# Reading Side-Chain Changes in a Minibinder for NADH-Quinone Oxidoreductase Subunit E

The target is NADH-quinone oxidoreductase subunit E from Parvularculaceae, and the binder is a 76-residue minibinder.

Target sequence: MTLASIIEPYVGKTGGLISALHAVQKEHGFLPEDTEAVAADVFNLTRAEVKGVISFYHDFKRAPQGETVVRVCAAEACQATGGRALVAALEKKFALKMGDTSASKDLTLEPVYCLGLCSCAPSAMVGDRLVARANADKIGAVVEKTKKERAS

Starting binder sequence: SYIRRNLRIFKHFLDYLSEQLKQGGDLREIRRELREVRRRMRRVFRKYPGEMREFAELIDMLFELRQKIEERLAAA

The two are predicted to dock like this:
């Protein structure tokens, strides 16, 4: 489906821009590079306004995600309980910066804000699997388990 | 214009969340997103405290949404 064909049905709907952007991401797994231009044209908005909406919402992705996505809680409560150290350890372990995808496209490392698990901090997700009291070794083990399950 | 762009961005999100609530979306997810919008609005408002009139509609929308969400959560 073209970007325009995905976006056009949301014109005139309350909250239509964000709904359209979610639909694009559902179809492609990310927001392709020309999403801003197409959405701006279809909604009769500036590109700056559309870009502001996209960058505001942390769940919008601008590049294809890795096969396995590690999400690390960056909420203030989690940061106070060792979350900063966990981010540093994960960046070293996977040779990635927060927000990046590996060159092999098998792994993405990204922040998430509010998992609702402050009592189990630091917390993370590997795909849809929750990891309480996370450390780099636990997360690494869950990543490997997820890769094995996908390969089966 | 800068503050007006931010206000338009916030309105896009509040309109979206209002629609998700009407369509029976996940109440806890909607509440989480509304809290994020409020946090960011507060940050912009602190930088531009003389612009209260420009925020008034958004503040009303935010309050109404939060009240509806909490009512729905309490009834469940």
């Amino acid at each position: 489906m073209t970007l325009a064909s995905i976006i056009e049905p949301y014109v005139g709907k309350t909250g239509g821009l964000i709904s359209a952007l979610h639909a694009v991401q559902k179809e492609h797994g990310f927001l392709p590079e020309d999403t801003e231009a197409v959405a701006a044209d279809v909604f009769n908005l500036t590109r700056a306004e559309v870009k502001g909406v996209i960058s505001f919402y942390h769940d919008f992705k601008r590049a294809p995600q890795g096969e396995t996505v590690v999400r690390v809680c960056a909420a203030e409560a989690c940061q106070a309980t060792g979350g900063r150290a966990l981010v540093a350890a994960l960046e070293k372990k996977f040779a990635l910066k927060m927000g990046d995808t590996s060159a092999s496209k098998d792994l993405t490392l990204e922040p998430v804000y509010c998992l609702g698990l402050c009592s189990c901090a630091p917390s993370a997700m590997v795909g849809d699997r929750l990891v309480a009291r996370a450390n780099a070794d636990k997360i690494g083990a869950v990543v490997e388990k997820t890769k094995k399950e996908r390969a089966s | 214009s800068y503050i007006r762009r931010n206000l338009r961005i916030f309105k896009h999100f509040l309109d979206y969340l209002s629609e998700q609530l009407k369509q029976g979306g996940d109440l806890r997810e909607i509440r989480r997103e509304l809290r994020e919008v409020r946090r960011r609005m507060r940050r912009v408002f602190r930088k531009y405290p003389g612009e209260m009139r420009e925020f008034a509609e958004l503040i009303d929308m935010l309050f109404e949404l939060r009240q509806k969400i909490e009512e729905r959560l309490a009834a469940a």

Every structure and every verdict on binding below comes from computation, not from a laboratory measurement.

1. Predict the direction in which F13L, Q20E and R40W, made together, shift affinity for the target. Downward; affinity is predicted to drop, and the starting design remains the current lead. In that lead, the binder's Phe13, on helix 1, sits against the target's Ile18, Val53, Phe56 and Tyr57. Arg40, on helix 2, lies on Phe56 and hydrogen-bonds to its backbone, while Gln20 has no steady contact. The model gives no reliable placement for the new side chains. Leucine is greasy but lacks an aromatic ring, which may matter among such neighbors, though the three substitutions can't be separated.

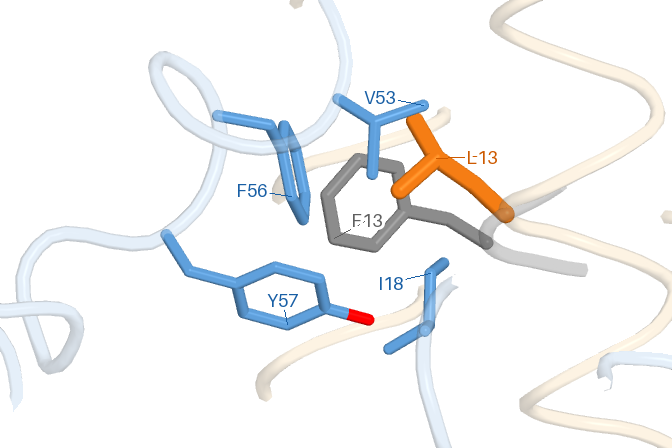
Close-up of F13L, with the old side chain in gray, the new one in orange and the target's Ile18, Val53, Phe56 and Tyr57 in blue. These views use one predicted model apiece and draw its polar contacts as dashes; the description keeps to bonds found in a majority of the models.

2. Does the candidate with I9P and R66K bind the target more tightly or more loosely than the current lead? Much more loosely, by prediction, so the lead is unchanged. The binder's Ile9, on helix 1, rests on the target's Gly52 and Val53; Arg66, on helix 3, has no steady contact with the target. No trustworthy pose emerges for the pair. Proline usually disrupts a helix when placed within it, so I9P is the likelier culprit, but R66K was not tested alone.

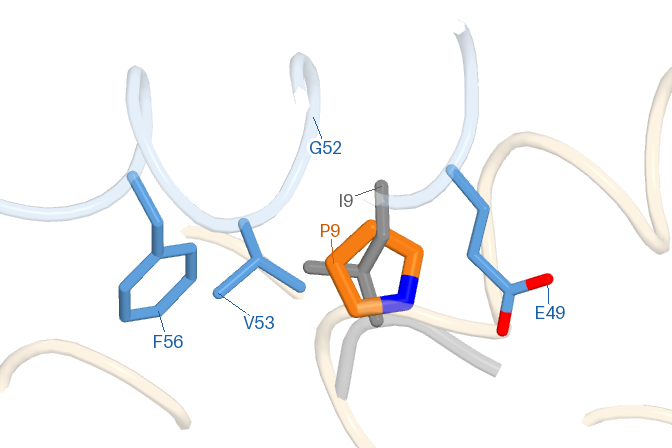
Close-up of I9P beside the target's Glu49, Gly52, Val53 and Phe56.

3. Does combining F10P with Y16R enhance binding of the binder to the target? No, it is predicted to reduce binding severely, and the lead stays put. Both positions are on the binder's helix 1. Phe10 covers the target's Phe56, while Tyr16 nestles against Ile18, Ser19 and His22 and hydrogen-bonds to His22. With both replaced, the model can't settle on a placement. Each swap removes an aromatic ring, a plausible part of the loss, but the pair hides how much each one costs.

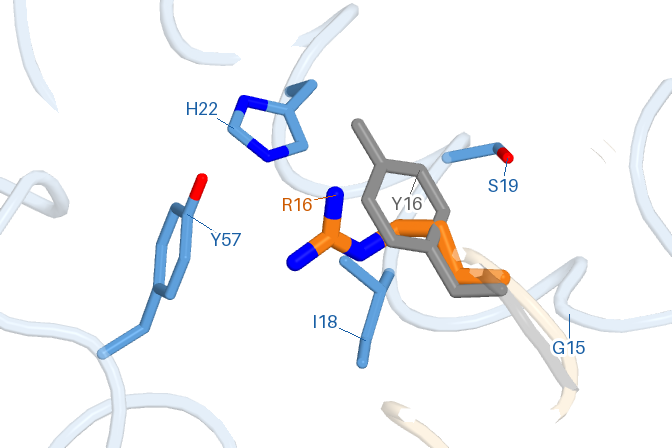
Close-up of Y16R, with the variant laid onto the earlier design's pose, near the target's Gly15, Ile18, Ser19, His22 and Tyr57.

4. Would R5E and H12F, taken together, improve the affinity of this binder for the target? No, affinity is predicted to drop a long way, and neither substitution is kept. On helix 1, the binder's Arg5 lies on the target's Ala48. His12 touches Leu17, Glu49 and Val53 and also hydrogen-bonds to Glu49. The new contacts can't be read with any confidence. Phenylalanine keeps a ring but has no side-chain group to hydrogen-bond with Glu49, which may contribute; R5E could be equally to blame.

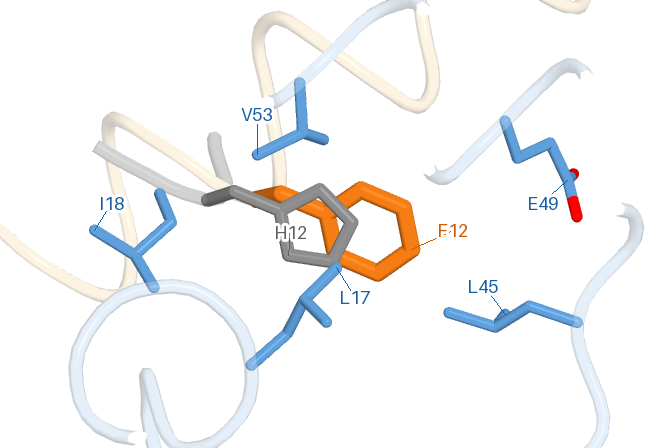
Close-up of H12F beside the target's Leu17, Ile18, Leu45, Glu49 and Val53.

5. Predict the direction in which R40V, on its own, shifts affinity for the target. Neither direction; affinity is expected to stay about the same, and the lead keeps Arg40. The binder's Arg40, on helix 2, contacts the target's Phe56 and hydrogen-bonds to its backbone. Val40 still covers Phe56 but gives up that hydrogen bond. Since valine is nonpolar and suits a greasy neighbor, the retained contact may be enough here.

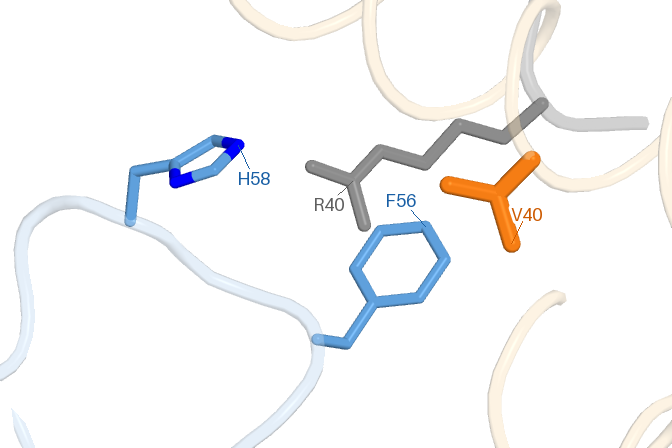
Close-up of R40V beside the target's Phe56 and His58.

6. How does the candidate with H12R, D15H and E33K compare with the current lead: tighter or looser? Far looser, by prediction, so the lead holds. The binder's His12 touches the target's Leu17, Glu49 and Val53 and hydrogen-bonds to Glu49, and Asp15, also on helix 1, lies against Thr14. Glu33, on helix 2, contacts Tyr57 and hydrogen-bonds to it. The variant's pose is too uncertain to show what replaces these contacts. Arginine could in principle pair with acidic Glu49, so charge at position 12 doesn't explain the loss, and the trio can't be untangled.

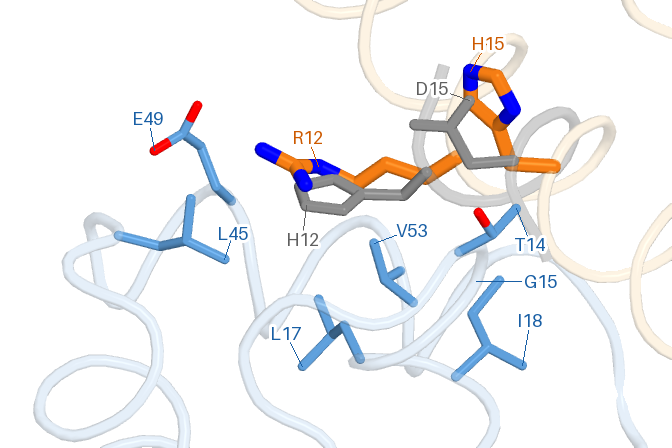
Close-up of H12R and D15H near the target's Thr14, Gly15, Leu17, Ile18, Leu45, Glu49 and Val53.

7. Does the double substitution E33H and E36H enhance binding of the binder to the target? Yes, binding is predicted to improve, and both histidines are carried forward in a new lead. Both positions are on the binder's helix 2. His33 keeps the contact and hydrogen bond with the target's Tyr57 that Glu33 had. Glu36 had no steady partner, whereas His36 covers Phe56 and hydrogen-bonds to its backbone. Histidine offers both a ring and polar groups, which may suit this spot, though the gain belongs to the pair.

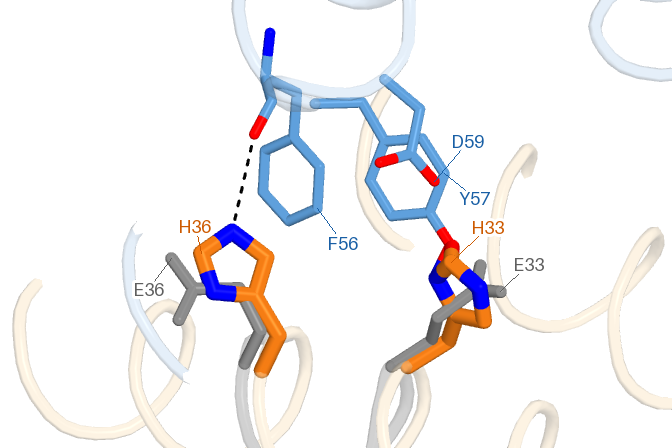
Close-up of E33H and E36H beside the target's Phe56, Tyr57 and Asp59.

8. Does R32K improve the affinity of this binder for the target? No, affinity is predicted to hold steady, and Arg32 is retained. In the current lead, this helix 2 residue of the binder forms a salt bridge with the target's Asp59. Lys32 is also positively charged, yet it makes no steady contact with the target. Losing the bridge at so little predicted cost suggests that it adds little to this interface.

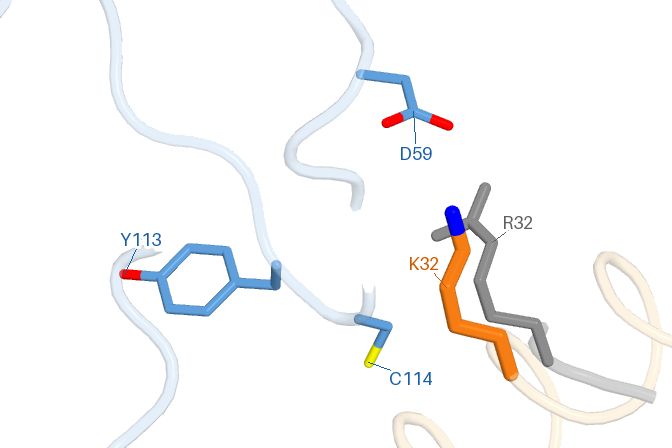
Close-up of R32K near the target's Asp59, Tyr113 and Cys114.

9. Predict the direction in which I9F and F13M together shift affinity for the target. Sharply downward, according to the model, so the lead is untouched. On the binder's helix 1, Ile9 fits against the target's Gly52, Val53 and Phe56, and Phe13 meets Ile18, Val53, Phe56 and Tyr57. The variant gets no dependable pose. All the side chains involved are nonpolar, so greasiness alone isn't the issue; phenylalanine may be too bulky at position 9, but F13M may share the blame.

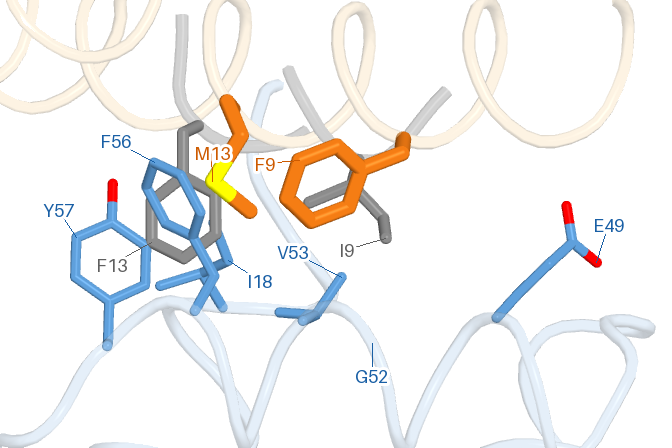
Close-up of I9F and F13M beside the target's Ile18, Glu49, Gly52, Val53, Phe56 and Tyr57.

10. Is the candidate carrying F10L and D15G a tighter or looser binder than the current lead? Looser, by prediction, and neither substitution is kept. On the binder's helix 1, Leu10 still covers the target's Phe56, as Phe10 did. Asp15 lies against Thr14, but Gly15 makes only faint contact with Thr14 and the target's own Gly15. Elsewhere, the binder's His36 loses both its packing on Phe56 and its hydrogen bond to that residue's backbone. Glycine has no side chain to fill the space, a likely reason for the thinner contact at 15.

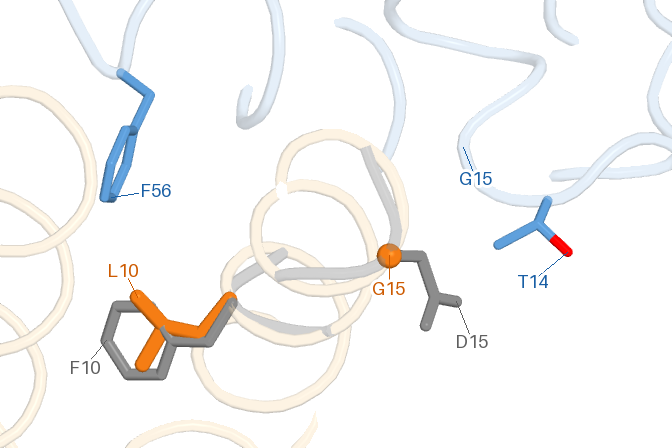
Close-up of F10L and D15G near the target's Thr14, Gly15 and Phe56.

11. Does pairing D15M with R40I enhance binding of the binder to the target? No, it is predicted to weaken binding, and the lead stands. Met15, on the binder's helix 1, still lies on the target's Thr14, just as Asp15 did. Ile40, on helix 2, still covers Phe56, as Arg40 does. The contacts therefore don't explain the loss, and nothing here shows which substitution drives it.

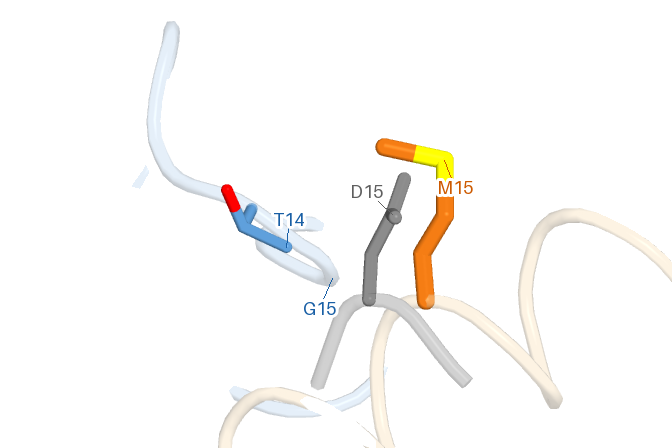
Close-up of D15M beside the target's Thr14 and Gly15.

12. Would R8K with Y16I improve the affinity of this binder for the target? No, affinity is predicted to fall steeply, so both original residues stay. On the binder's helix 1, Arg8 contacts the target's Glu49 and forms a salt bridge with it, while Tyr16 sits against Ile18, Ser19 and His22. The model places neither new side chain convincingly. Lysine preserves the positive charge, so the loss of tyrosine's aromatic ring is the more suspicious change, though that remains a guess for a joint test.

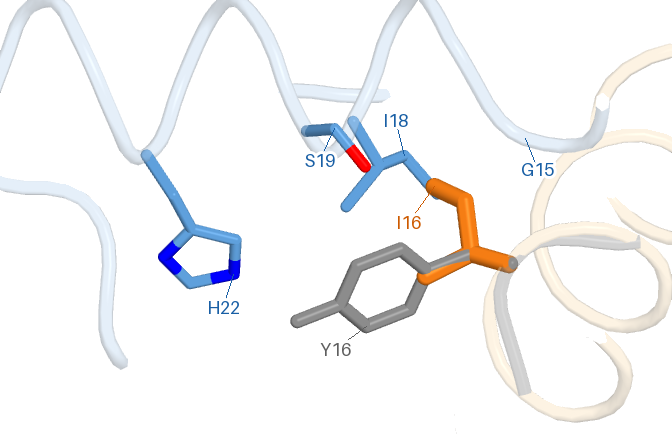
Close-up of Y16I, with the variant laid onto the earlier design's pose, near the target's Gly15, Ile18, Ser19 and His22.

13. Predict the direction in which R28F alone shifts affinity for the target. Neither way; affinity is expected to be much the same, and Arg28 remains in the lead for now. This position, on the binder's helix 2, has no steady contact with the target before or after the change. The binder's Arg32 does lose its salt bridge with Asp59. As with R32K, the flat result suggests that this bridge matters little.

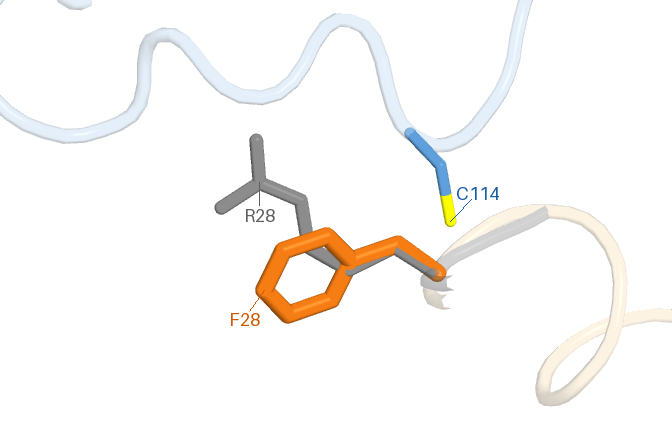
Close-up of R28F, with the old binder laid onto the new pose, near the target's Cys114.

14. With R28F, R40E and I59T combined, does the binder hold the target more tightly or more loosely than the current lead? More tightly, by prediction, and all three substitutions join the lead. Glu40, on the binder's helix 2, still covers the target's Phe56, as Arg40 did. Neither position 28, on helix 2, nor position 59, on helix 3, gains a steady contact. R28F was neutral alone in this same background, so the gain probably needs R40E, I59T or a combination. The contacts don't say which.

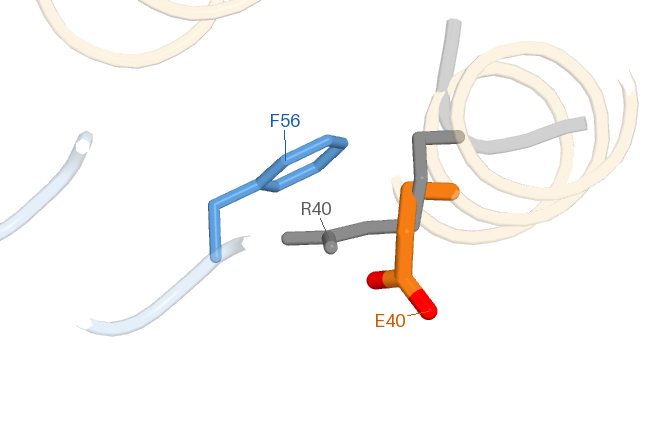
Close-up of R40E beside the target's Phe56.

15. Does the trio R8Y, F10M and R35V enhance binding of the binder to the target? No, binding is predicted to worsen greatly, and the lead is unchanged. On the binder's helix 1, Tyr8 still touches the target's Glu49 but loses Arg8's salt bridge, while Met10 still covers Phe56. On helix 2, Val35 drops a faint contact with Cys114. His12 also loses its hydrogen bond to Glu49 and its packing on Val53. Tyrosine carries no positive charge to pair with Glu49, which probably hurts, though three changes are mixed here.

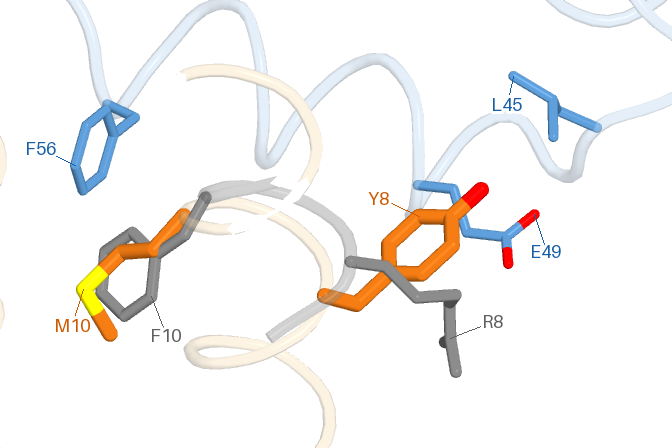
Close-up of R8Y and F10M near the target's Leu45, Glu49 and Phe56.

16. Do R32Y and H36N, introduced together, improve the affinity of this binder for the target? No, affinity is predicted to stay level, and neither is adopted. Both are on the binder's helix 2. Arg32's salt bridge with the target's Asp59 gives way to Tyr32 resting on Tyr113. Asn36 only grazes Phe56, losing His36's hydrogen bond to its backbone, and the binder's Phe10 also loses its packing on Phe56. The new aromatic contact may offset those losses, but the pair can't prove it.

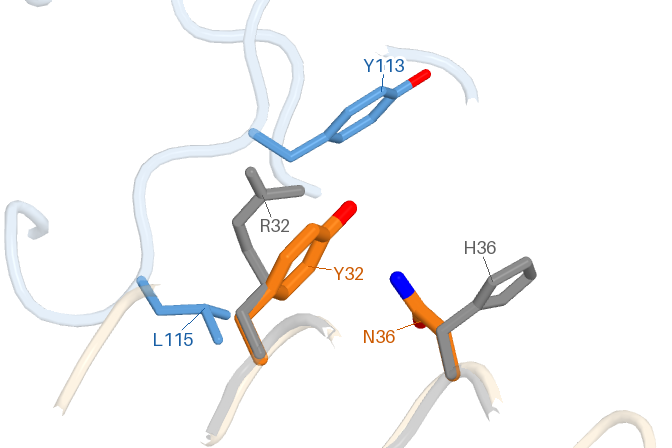
Close-up of R32Y and H36N, with the old binder laid onto the new pose, near the target's Tyr113 and Leu115.

17. Predict the direction in which F13H, a single substitution, shifts affinity for the target. Upward; affinity is predicted to rise, and His13 enters the lead. On the binder's helix 1, His13 keeps Phe13's contacts with the target's Ile18, Val53 and Phe56, gives up Tyr57, and hydrogen-bonds to the backbone of Val53. Elsewhere in the binder, Arg32 trades its Asp59 salt bridge for packing on Tyr113, His36 adds contact with Tyr57, and His33 loses a hydrogen bond to Asp59. Histidine's mix of ring and polar groups probably suits this site.

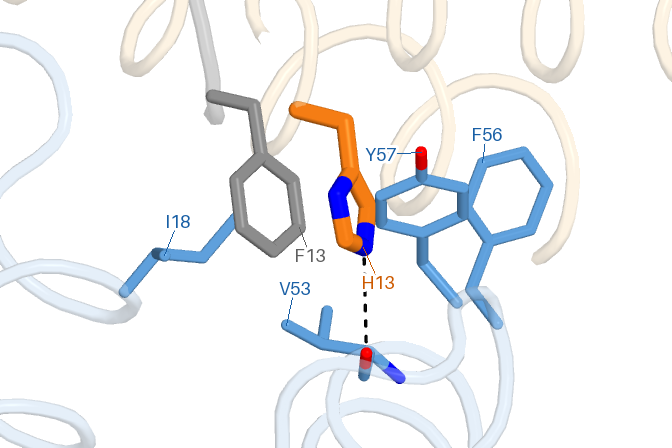
Close-up of F13H beside the target's Ile18, Val53, Phe56 and Tyr57.

18. Is the candidate with R8D, E29W and R32K predicted to bind more tightly or more loosely than the current lead? More loosely, so all three are left out. On the binder's helix 1, Asp8 replaces Arg8's salt bridge to the target's Glu49 with a nearby like charge. On helix 2, Trp29 loses Glu29's hydrogen bond to Tyr57, and Lys32 only brushes Tyr57 where Arg32 had packed on Tyr113. Repulsion between Asp8 and Glu49 is a reasonable suspect, but the effects are not separated.

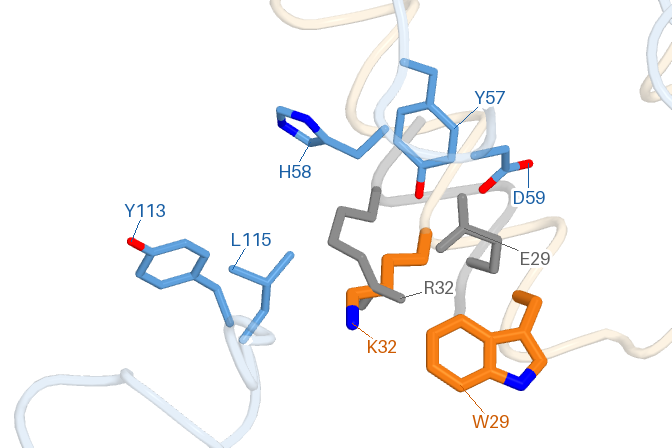
Close-up of R32K and E29W near the target's Tyr57, His58, Asp59, Tyr113 and Leu115.

The best design overall is the candidate from trial 17. It carries E33H, E36H, R28F, R40E, I59T and F13H, and is predicted to bind far better than the starting design.

Final binder sequence: SYIRRNLRIFKHHLDYLSEQLKQGGDLFEIRRHLRHVRREMRRVFRKYPGEMREFAELTDMLFELRQKIEERLAAA

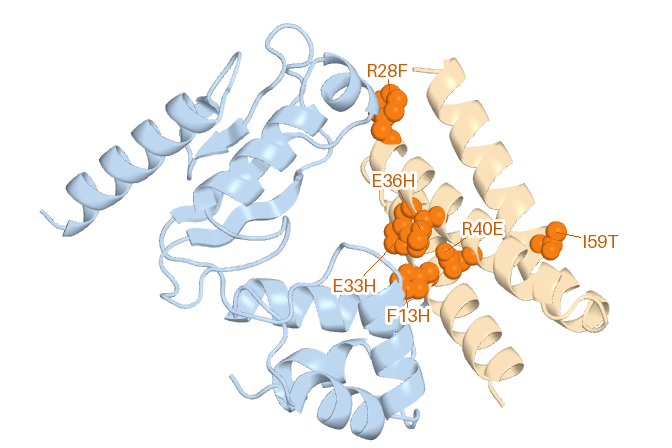
The whole final complex, with the target in pale blue, the binder in pale orange and the side chains that differ from the start as orange spheres.

What does this target want from a binder? The predictions favor a first helix that carries most of the interface. Position 8 does best as arginine, facing the target's Glu49; a negative charge there looks unwise. Position 9 favors isoleucine against Gly52 and Val53, and position 10 favors phenylalanine on Phe56. Position 12 favors histidine, which reaches Glu49, and position 16 favors tyrosine, beside Ile18 and His22. Asp15, against Thr14, is also best kept. Every replacement at these six positions came in a losing combination, so the advice is consistent but the individual costs are unknown.

Position 13 gives the clearest lesson: histidine alone improves on phenylalanine in the predictions, while leucine and methionine appeared only in losing groups. A ring that can also hydrogen-bond seems to fit beside Val53.

On the second helix, histidines at 33 and 36 are favored as a pair near Phe56 and Tyr57. Position 32 looks tolerant, since lysine alone was neutral, and a salt bridge to Asp59 isn't worth chasing. Position 40 needs only to cover Phe56: valine was neutral, and glutamate came with a gain it may or may not have caused. Above all, avoid proline within the first helix, and avoid trading its aromatic or charged contacts for side chains that can't replace them.